The site on this cell division suppressor protein poses a mixed chemical problem. Aromatic and aliphatic side chains, which favor burial, lie among amides and charged groups, which need hydrogen-bond partners if they are to give up water. A helical minibinder of 89 residues has to accommodate both. All the complexes here are models, so structures and binding outcomes alike are computed rather than measured.

Target sequence: MSKPLIFTVLLMATALLAGYTAEPEPQLISYKVTVRDGESVWDACARVASDKDRMQELVYNALKENRINDPGNVQPGTELIIRVKEMK

Starting binder: DVDELIEILEKQEPEHKQIVYEFAKDLGLKVSSPDEAVEELAWFFAAYATYPPSARKEDEEEVEKFFEKLKKFDEEFYEKLKKIFEKLS

Folding the sequences together gives this model.
């Protein structure tokens, strides 16, 4: 029943609705992350992820936002814009 | 690979795209049209392909449950999506 990716997406949607009636969502911080030799998109996201980020959601958003059509063929030196939740 | 997935799904009949749209919304994906649902689902599977073994194992059960629900709704569409997913794996 509980699915990390689906649960996180549902939580974000609920937070948007609650934003009209309740507290604001956590702020996002954008990092420009360069893919290292032998590193996957997952690894790059892990370097900047906060304790509030779910890795699956972070990677999903990173691939989509950066238009990484073939995640298995990401070259070292590729710059990704990865948006993470602010940790306070 | 994502471009290939999108092309295959976009060539589906409008009724199939509507079903993808309904499932994407049930999953909680932010989609405003059937065409967006196709793209968002493709990105979901692309991300799944990048998972390390421990993360993949965690999601494997939920992905299976999702495909079971899809199969009950439209077996023909399920078969098409299953083939695309297996290409990513």
């Amino acid at each position: 029943m509980s699915k990390p990716l689906i649960f996180t997406v549902l939580l974000m949607a609920t937070a948007l609705l609650a934003g009209y009636t309740a507290e604001p969502e956590p702020q996002l911080i954008s990092y420009k992350v360069t893919v290292r030799d032998g590193e996957s998109v997952w690894d790059a996201c892990a370097r900047v992820a906060s304790d509030k980020d779910r890795m699956q959601e972070l990677v999903y958003n990173a691939l989509k936002e950066n238009r990484i059509n073939d995640p298995g063929n990401v070259q070292p030196g590729t710059e990704l814009i990865i948006r993470v939740k602010e940790m306070k | 690979d994502v471009d290939e997935l999108i092309e295959i799904l976009e060539k589906q009949e409008p009724e199939h795209k509507q079903i993808v749209y309904e499932f994407a919304k049930d999953l909680g994906l932010k989609v405003s049209s059937p065409d967006e649902a196709v793209e968002e689902l493709a990105w979901f599977f692309a991300a799944y392909a990048t998972y390390p073994p421990s993360a993949r194992k965690e999601d494997e059960e939920e992905v299976e449950k999702f495909f079971e629900k899809l199969k009950k709704f439209d077996e023909e569409f399920y078969e098409k999506l299953k083939k695309i997913f297996e290409k990513l794996s």

At the start, the binder's third helix supplies much of the interface. Its W43 lies across target Y60, L63, K64 and R67 through N69, while its E40 hydrogen-bonds to target Y60 and forms a salt bridge with K64. Binder Y51, P52 and A55 gather around target W42, and the binder's N-terminus meets target N69. Each mutant is compared with the parent sequence, meaning the best design up to that point. Substitutions always refer to the binder.

## Mutant 1: E39W/E62I/F66M

E39W/E62I/F66M is probably indistinguishable from the parent sequence in predicted binding. In helix 3, the new tryptophan leans against target K64, where the glutamate had no stable partner. Positions 62 and 66 in helix 4 stay out of the interface. A ring resting on a flexible lysine may bury too little to matter, and the parent is retained.

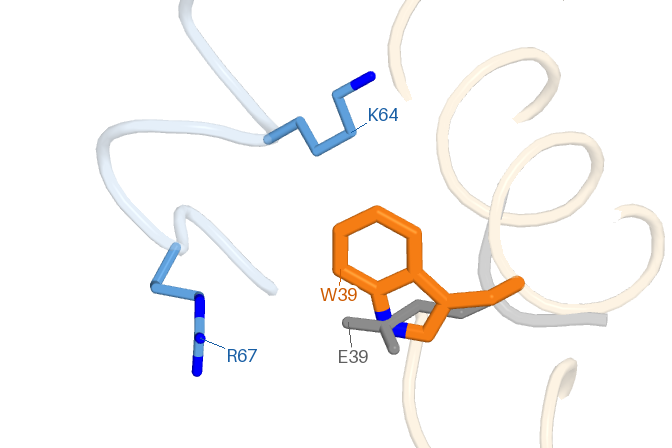
E39W beside target K64 and R67, with the old side chain in gray, the new one in orange and target residues in blue. These views use one predicted model apiece and draw its polar contacts as dashes; the description keeps to bonds found in a majority of the models.

## Mutant 2: D1S/A47L/Y51M/A55E

It would seem that D1S/A47L/Y51M/A55E leaves predicted affinity higher. In helix 3, alanine 47 reaches only target V59 and Y60, whereas leucine also reaches W42 and F7, plausibly filling a hydrophobic space. Binder M51 and E55 both stay against target W42, although M51 gives up the tyrosine's contact with Q56. Binder S1 settles against target N69, which the aspartate only grazed.

The binder also shifts, bringing its L29 and F44 onto target F7 and easing its T50 away from target P71. The leucine is an attractive explanation, but it is not isolated here. All four substitutions carry forward.

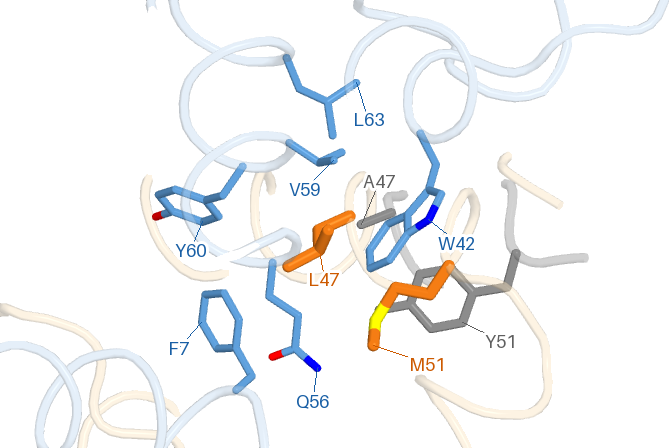
A47L and Y51M among target F7, W42, Q56, V59, Y60 and L63.

## Mutant 3: E55P/E58K/E61A

Predicted binding after E55P/E58K/E61A remains comparable. All three sit in helix 4. Proline 55 touches target W42 as glutamate did, lysine 58 loses a faint brush with target K3 and L5, and position 61 remains unengaged. Binder L47 picks up target Q56, while both it and binder F44 leave target F7. The acidic side chains appear dispensable in this setting, and the parent stays.

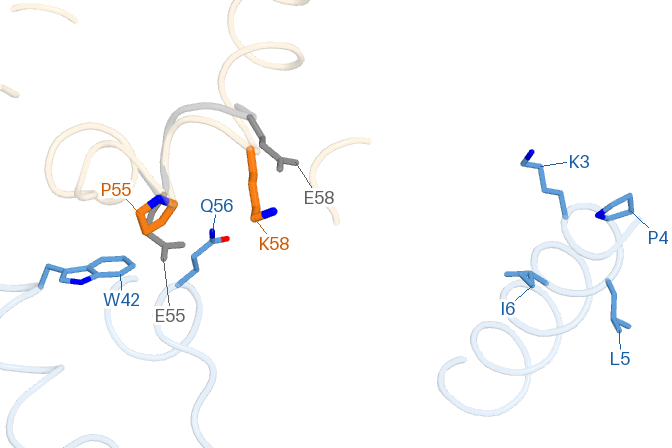
E55P and E58K with target K3 through I6, W42 and Q56.

## Mutant 4: T50V

T50V is predicted to be favorable for binding. This helix 3 threonine skims target S40, V41, W42, V59, L63 and P71 without seating firmly against any. Valine is nearly the same shape, with a methyl in place of the hydroxyl, and it rests against P71. Binder L88 also gains contact with that proline, and binder L47 with target Q56.

Here the gain belongs to one substitution. The likely reason is that this largely nonpolar patch offers a hydroxyl little in return for its lost water. V50 joins the parent sequence.

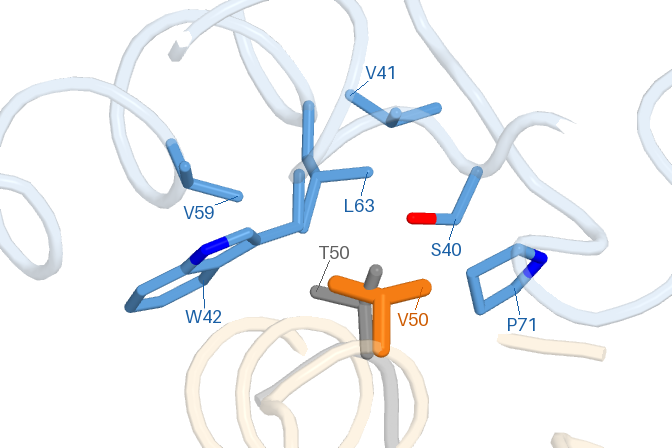
T50V surrounded by target S40, V41, W42, V59, L63 and P71.

## Mutant 5: W43D/P52W/E58V

With W43D/P52W/E58V, the modelled complex seems far more loosely bound. No reliable binding arrangement emerges, so only the old contacts can guide us. Binder W43 spans target Y60, L63, K64, R67 and I68, a surface that a short, charged aspartate could hardly cover. The loop proline at 52 lies against target W42, while binder E58 only grazes target L5. I suspect the loss of W43 most, though P52W may contribute. The mutant is dropped.

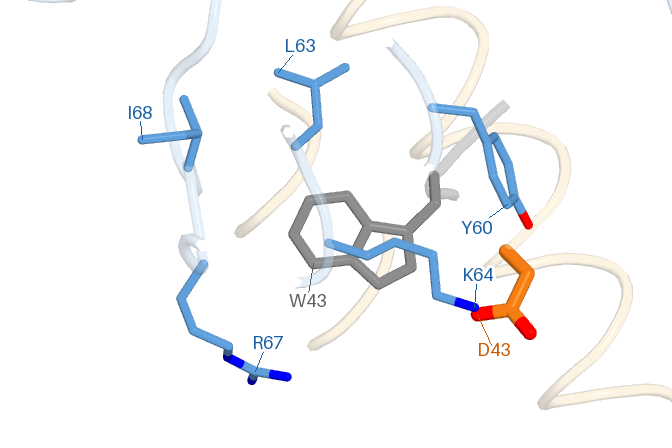
W43D laid onto the parent's pose, beside target Y60, L63, K64, R67 and I68.

## Mutant 6: V2F/E55D

With V2F/E55D applied, predicted binding is sharply reduced. Again the binder cannot be placed with confidence. In the parent, V2 at the start of helix 1 nestles against target N69 and hydrogen-bonds to it backbone to backbone, an arrangement that phenylalanine could disturb. Binder E55 touches target W42 and now hydrogen-bonds to Q56, which the shorter aspartate might not reach. Proline was tolerated at 55 in an earlier background, so my suspicion leans toward position 2. Neither substitution is kept.

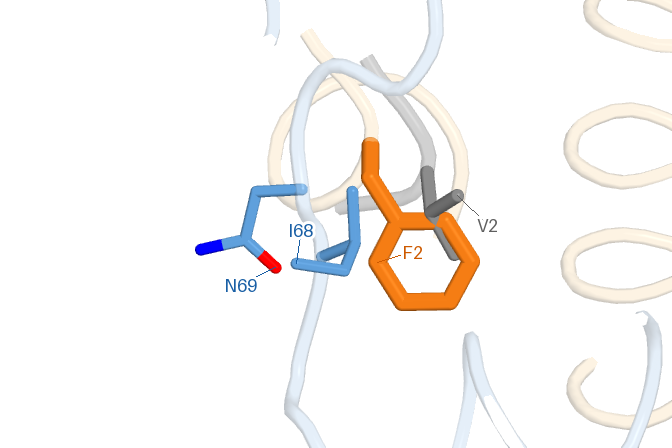
V2F next to target I68 and N69.

## Mutant 7: L29Y/E40K/F44R/E55Q

L29Y/E40K/F44R/E55Q is probably much looser than the parent sequence, by prediction. Lysine at 40 forfeits the hydrogen bond to target Y60 and the salt bridge with target K64, putting like charges near each other. Arginine 44, like the phenylalanine before it, makes only glancing contacts. Glutamine 55 keeps target W42 but loses the bond to Q56, and loop residue 29 moves from target F7 to M12.

The binder shifts, its L47 leaving target Y60 and its L88 losing a backbone bond to target G72. Charge reversal is a reasonable culprit, but the effects cannot be separated. The parent stands.

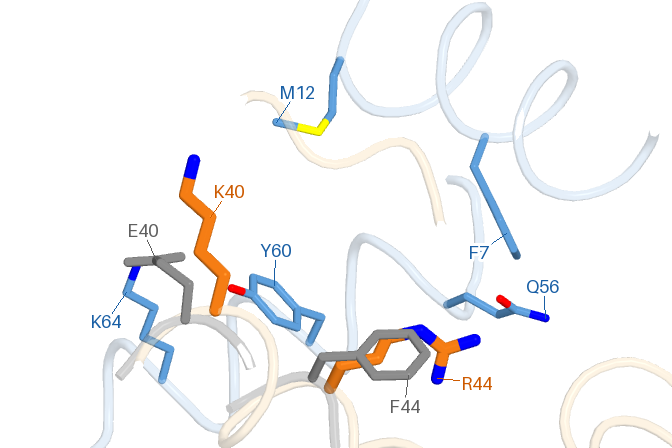
F44R and E40K with target F7, M12, Q56, Y60 and K64.

## Mutant 8: L27V/E61L

It would seem that L27V/E61L raises the computed affinity. Shortening residue 27 in helix 2 removes a contact with target L5, and residue 61 has no lasting target contact before or after. The contacts do not explain this gain, which may arise within the binder's own fold. Both substitutions carry forward.

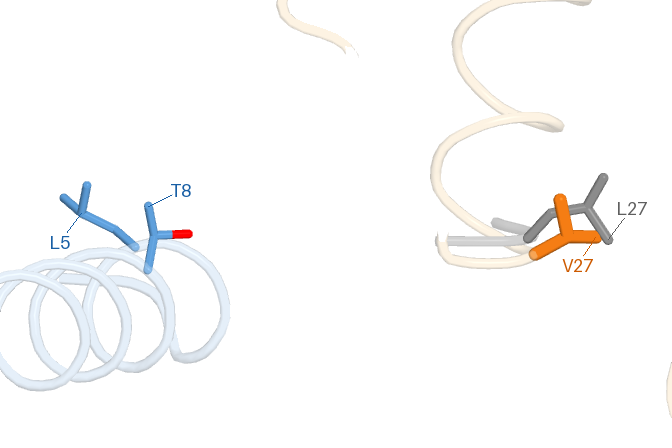
L27V near target L5 and T8.

## Mutant 9: D3S/I8L

Predicted binding improves after D3S/I8L. In helix 1, serine 3 preserves the aspartate's hydrogen bonding with target N69, though it no longer presses against that residue. Position 8 stays clear of the target. Leucine generally suits a helix better than isoleucine, which may help, but no new contact accounts for the result. This becomes the parent.

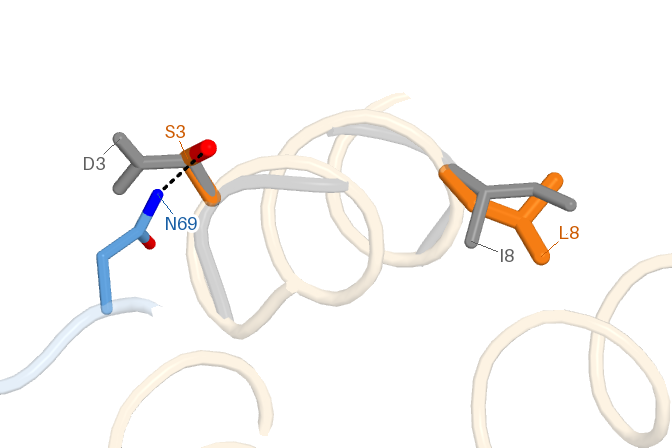
D3S and I8L, with target N69.

## Mutant 10: S1D/V2E/F44V/L88A

S1D/V2E/F44V/L88A is predicted to be strongly unfavorable for binding. The model yields no trustworthy placement. In the parent, S1 and V2 lie against target N69, while L88 in helix 5 covers target P71 and bonds through its backbone to G72. The mutant thus disturbs both holds on this loop, adding charge at one and removing nonpolar bulk at the other. Binder F44 only brushes target Y60, though it could matter to the fold. The parent is retained.

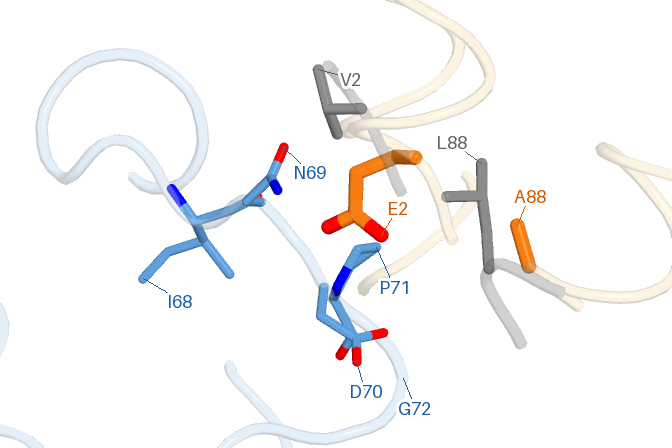
V2E and L88A laid onto the parent's pose, along target I68 through G72.

## Mutant 11: V2G/M51W

With V2G/M51W, the modelled complex seems much more loosely bound. Tryptophan 51 keeps the methionine's contacts with target W42 and Q56 and adds I6. Glycine 2 retains the backbone-to-backbone bond with target N69 but loses the valine's packing.

The binder moves. Its S1 slides from target N69 to D70, and its S3 and E40 lose backbone-mediated bonds to target N69 and Y60, respectively. New contacts from binder W43 and A46 to target N69 evidently do not compensate. Either a floppier N-terminus or the bulkier ring could be responsible, and both are discarded.

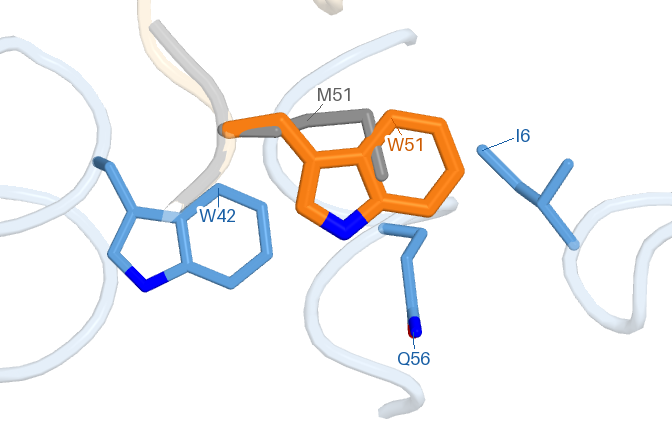
M51W with target I6, W42 and Q56, the parent laid onto the mutant's pose.

## Mutant 12: E13P/D59Y/E75P

With E13P/D59Y/E75P applied, binding is expected to be enhanced. In helix 4, aspartate 59 scarcely reaches target Q56, whereas tyrosine both lies against it and hydrogen-bonds to it. Binder E55 also recovers its bond to Q56. A long side chain with a polar tip plausibly suits this glutamine. The prolines, in a loop and in helix 5, make no steady target contact but may stiffen the binder. All three carry forward.

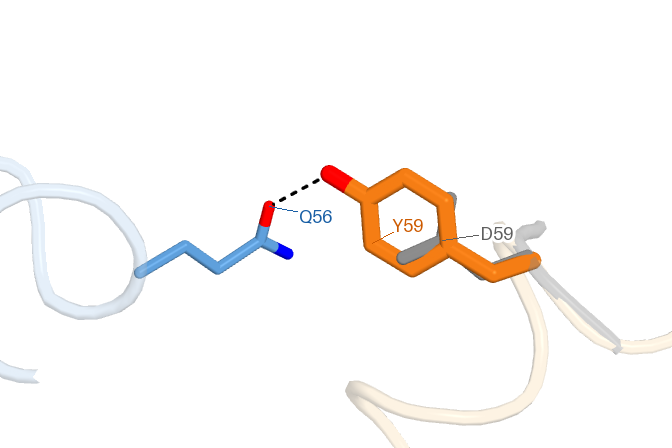
D59Y beside target Q56.

## Mutant 13: L5I/L47A/K65E/K69E

L5I/L47A/K65E/K69E is probably looser than the parent sequence in the models. Leucine 47 touches target W42, Q56, V59 and Y60, but alanine keeps only Y60. The binder shifts, its Y59 losing the bond to target Q56 and its E40 the backbone-mediated bond to target Y60. Binder positions 5, 65 and 69 lie outside the interface. Together with mutant 2, this suggests that position 47 needs bulk, although neither tests it alone. The parent stays.

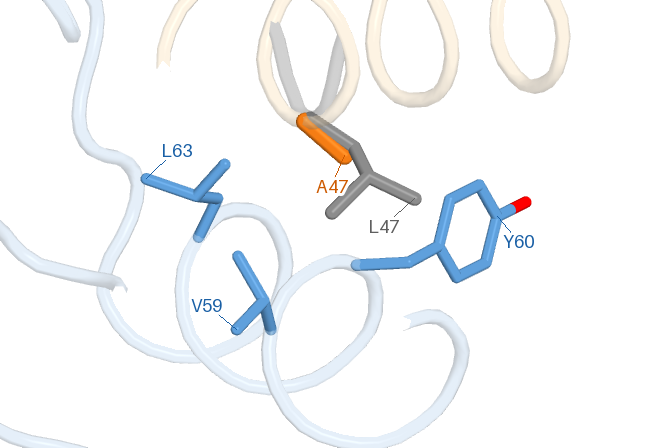
L47A with target V59, Y60 and L63, the parent laid onto the mutant's pose.

## Mutant 14: S3E

It would seem that S3E leaves predicted affinity where it was. Glutamate gives up the serine's hydrogen bonds to target N69 and only grazes it, and binder V2 loses some of its hydrogen bonding there too. The bonds from position 3 therefore appear to contribute little on balance. Serine is retained.

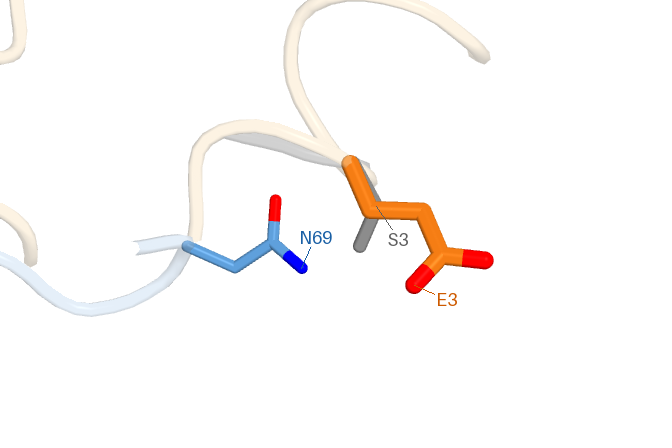
S3E next to target N69.

## Mutant 15: H16I/K30P/K65E/L70I

Computed binding after H16I/K30P/K65E/L70I remains comparable. The loop proline at 30 gains a contact with target F7 that lysine lacked, while the other three positions, in helices 2 and 4, stay away from the target. Touching F7 apparently buys little, consistent with mutant 3, which shed F7 contacts at no evident cost. The parent is unchanged.

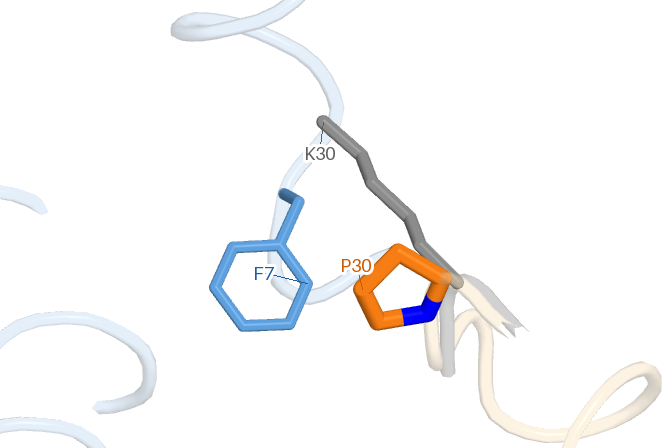
K30P near target F7, the parent laid onto the mutant's pose.

## Mutant 16: P52K

P52K is predicted to be unfavorable for binding. Lysine still touches target W42 and even adds a salt bridge with target D43. An exposed ion pair is often worth little, however, and proline probably offers a better surface for the tryptophan or holds the binder's loop in shape. P52 is kept.

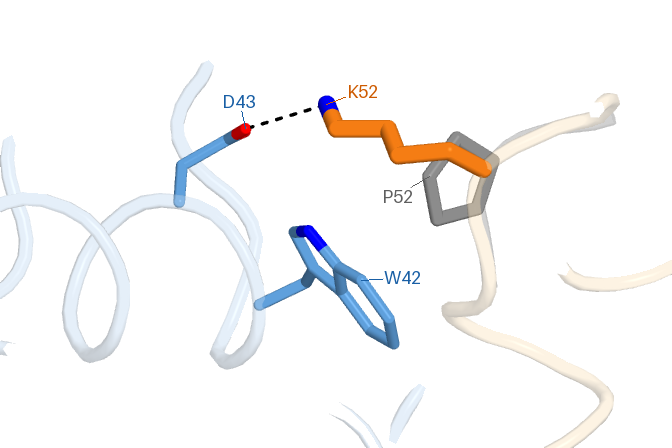
P52K with target W42 and D43.

## What this target wants

The best design is mutant 12, which accumulates the substitutions of mutants 2, 4, 8 and 9 as well as its own. It is predicted to bind far better than the starting binder, with a confidently modelled interface.

Final binder: SVSELIELLEKQPPEHKQIVYEFAKDVGLKVSSPDEAVEELAWFFALYAVMPPSERKEYELEVEKFFEKLKKFDPEFYEKLKKIFEKLS

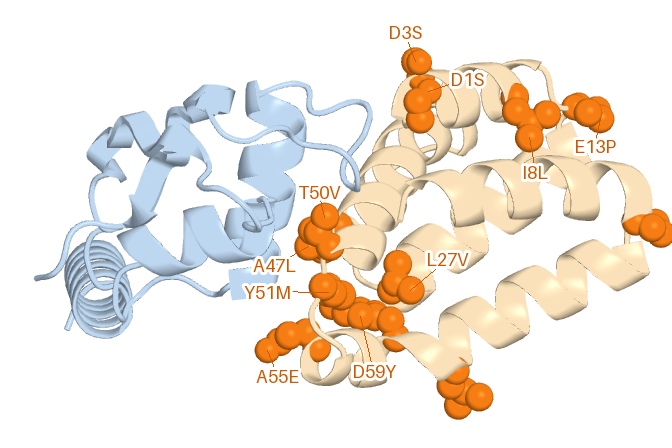
The final complex, with the target in pale blue, the binder in pale orange and side chains that differ from the start as orange spheres.

The predictions favor a nonpolar core on binder helix 3: a broad aromatic at 43 across target Y60, L63, K64, R67 and I68, leucine at 47 between target W42, V59 and Y60, and valine at 50 against target P71. In the following loop, they favor proline at 52 on target W42, with methionine 51 beside it. Positions 50 and 52 have the cleanest evidence, since each was changed alone.

Around that core, the favored designs pair an acid at binder 40 with target Y60 and K64, and offer target Q56 hydrogen-bond partners, notably binder Y59 and E55. They hold the target loop from N69 to G72 with compact hydrophobic residues, binder V2 and L88, combining side-chain packing with backbone bonds. Binder position 3 is more permissive.

The models argue against charge or lost bulk at binder 43, shrinking 47 or 88, a positive charge at 40, and replacing V2, though each of these was tested only alongside other substitutions. Added peripheral contacts, with target F7 or D43, bring no predicted gain and are a poor trade for close packing at the center.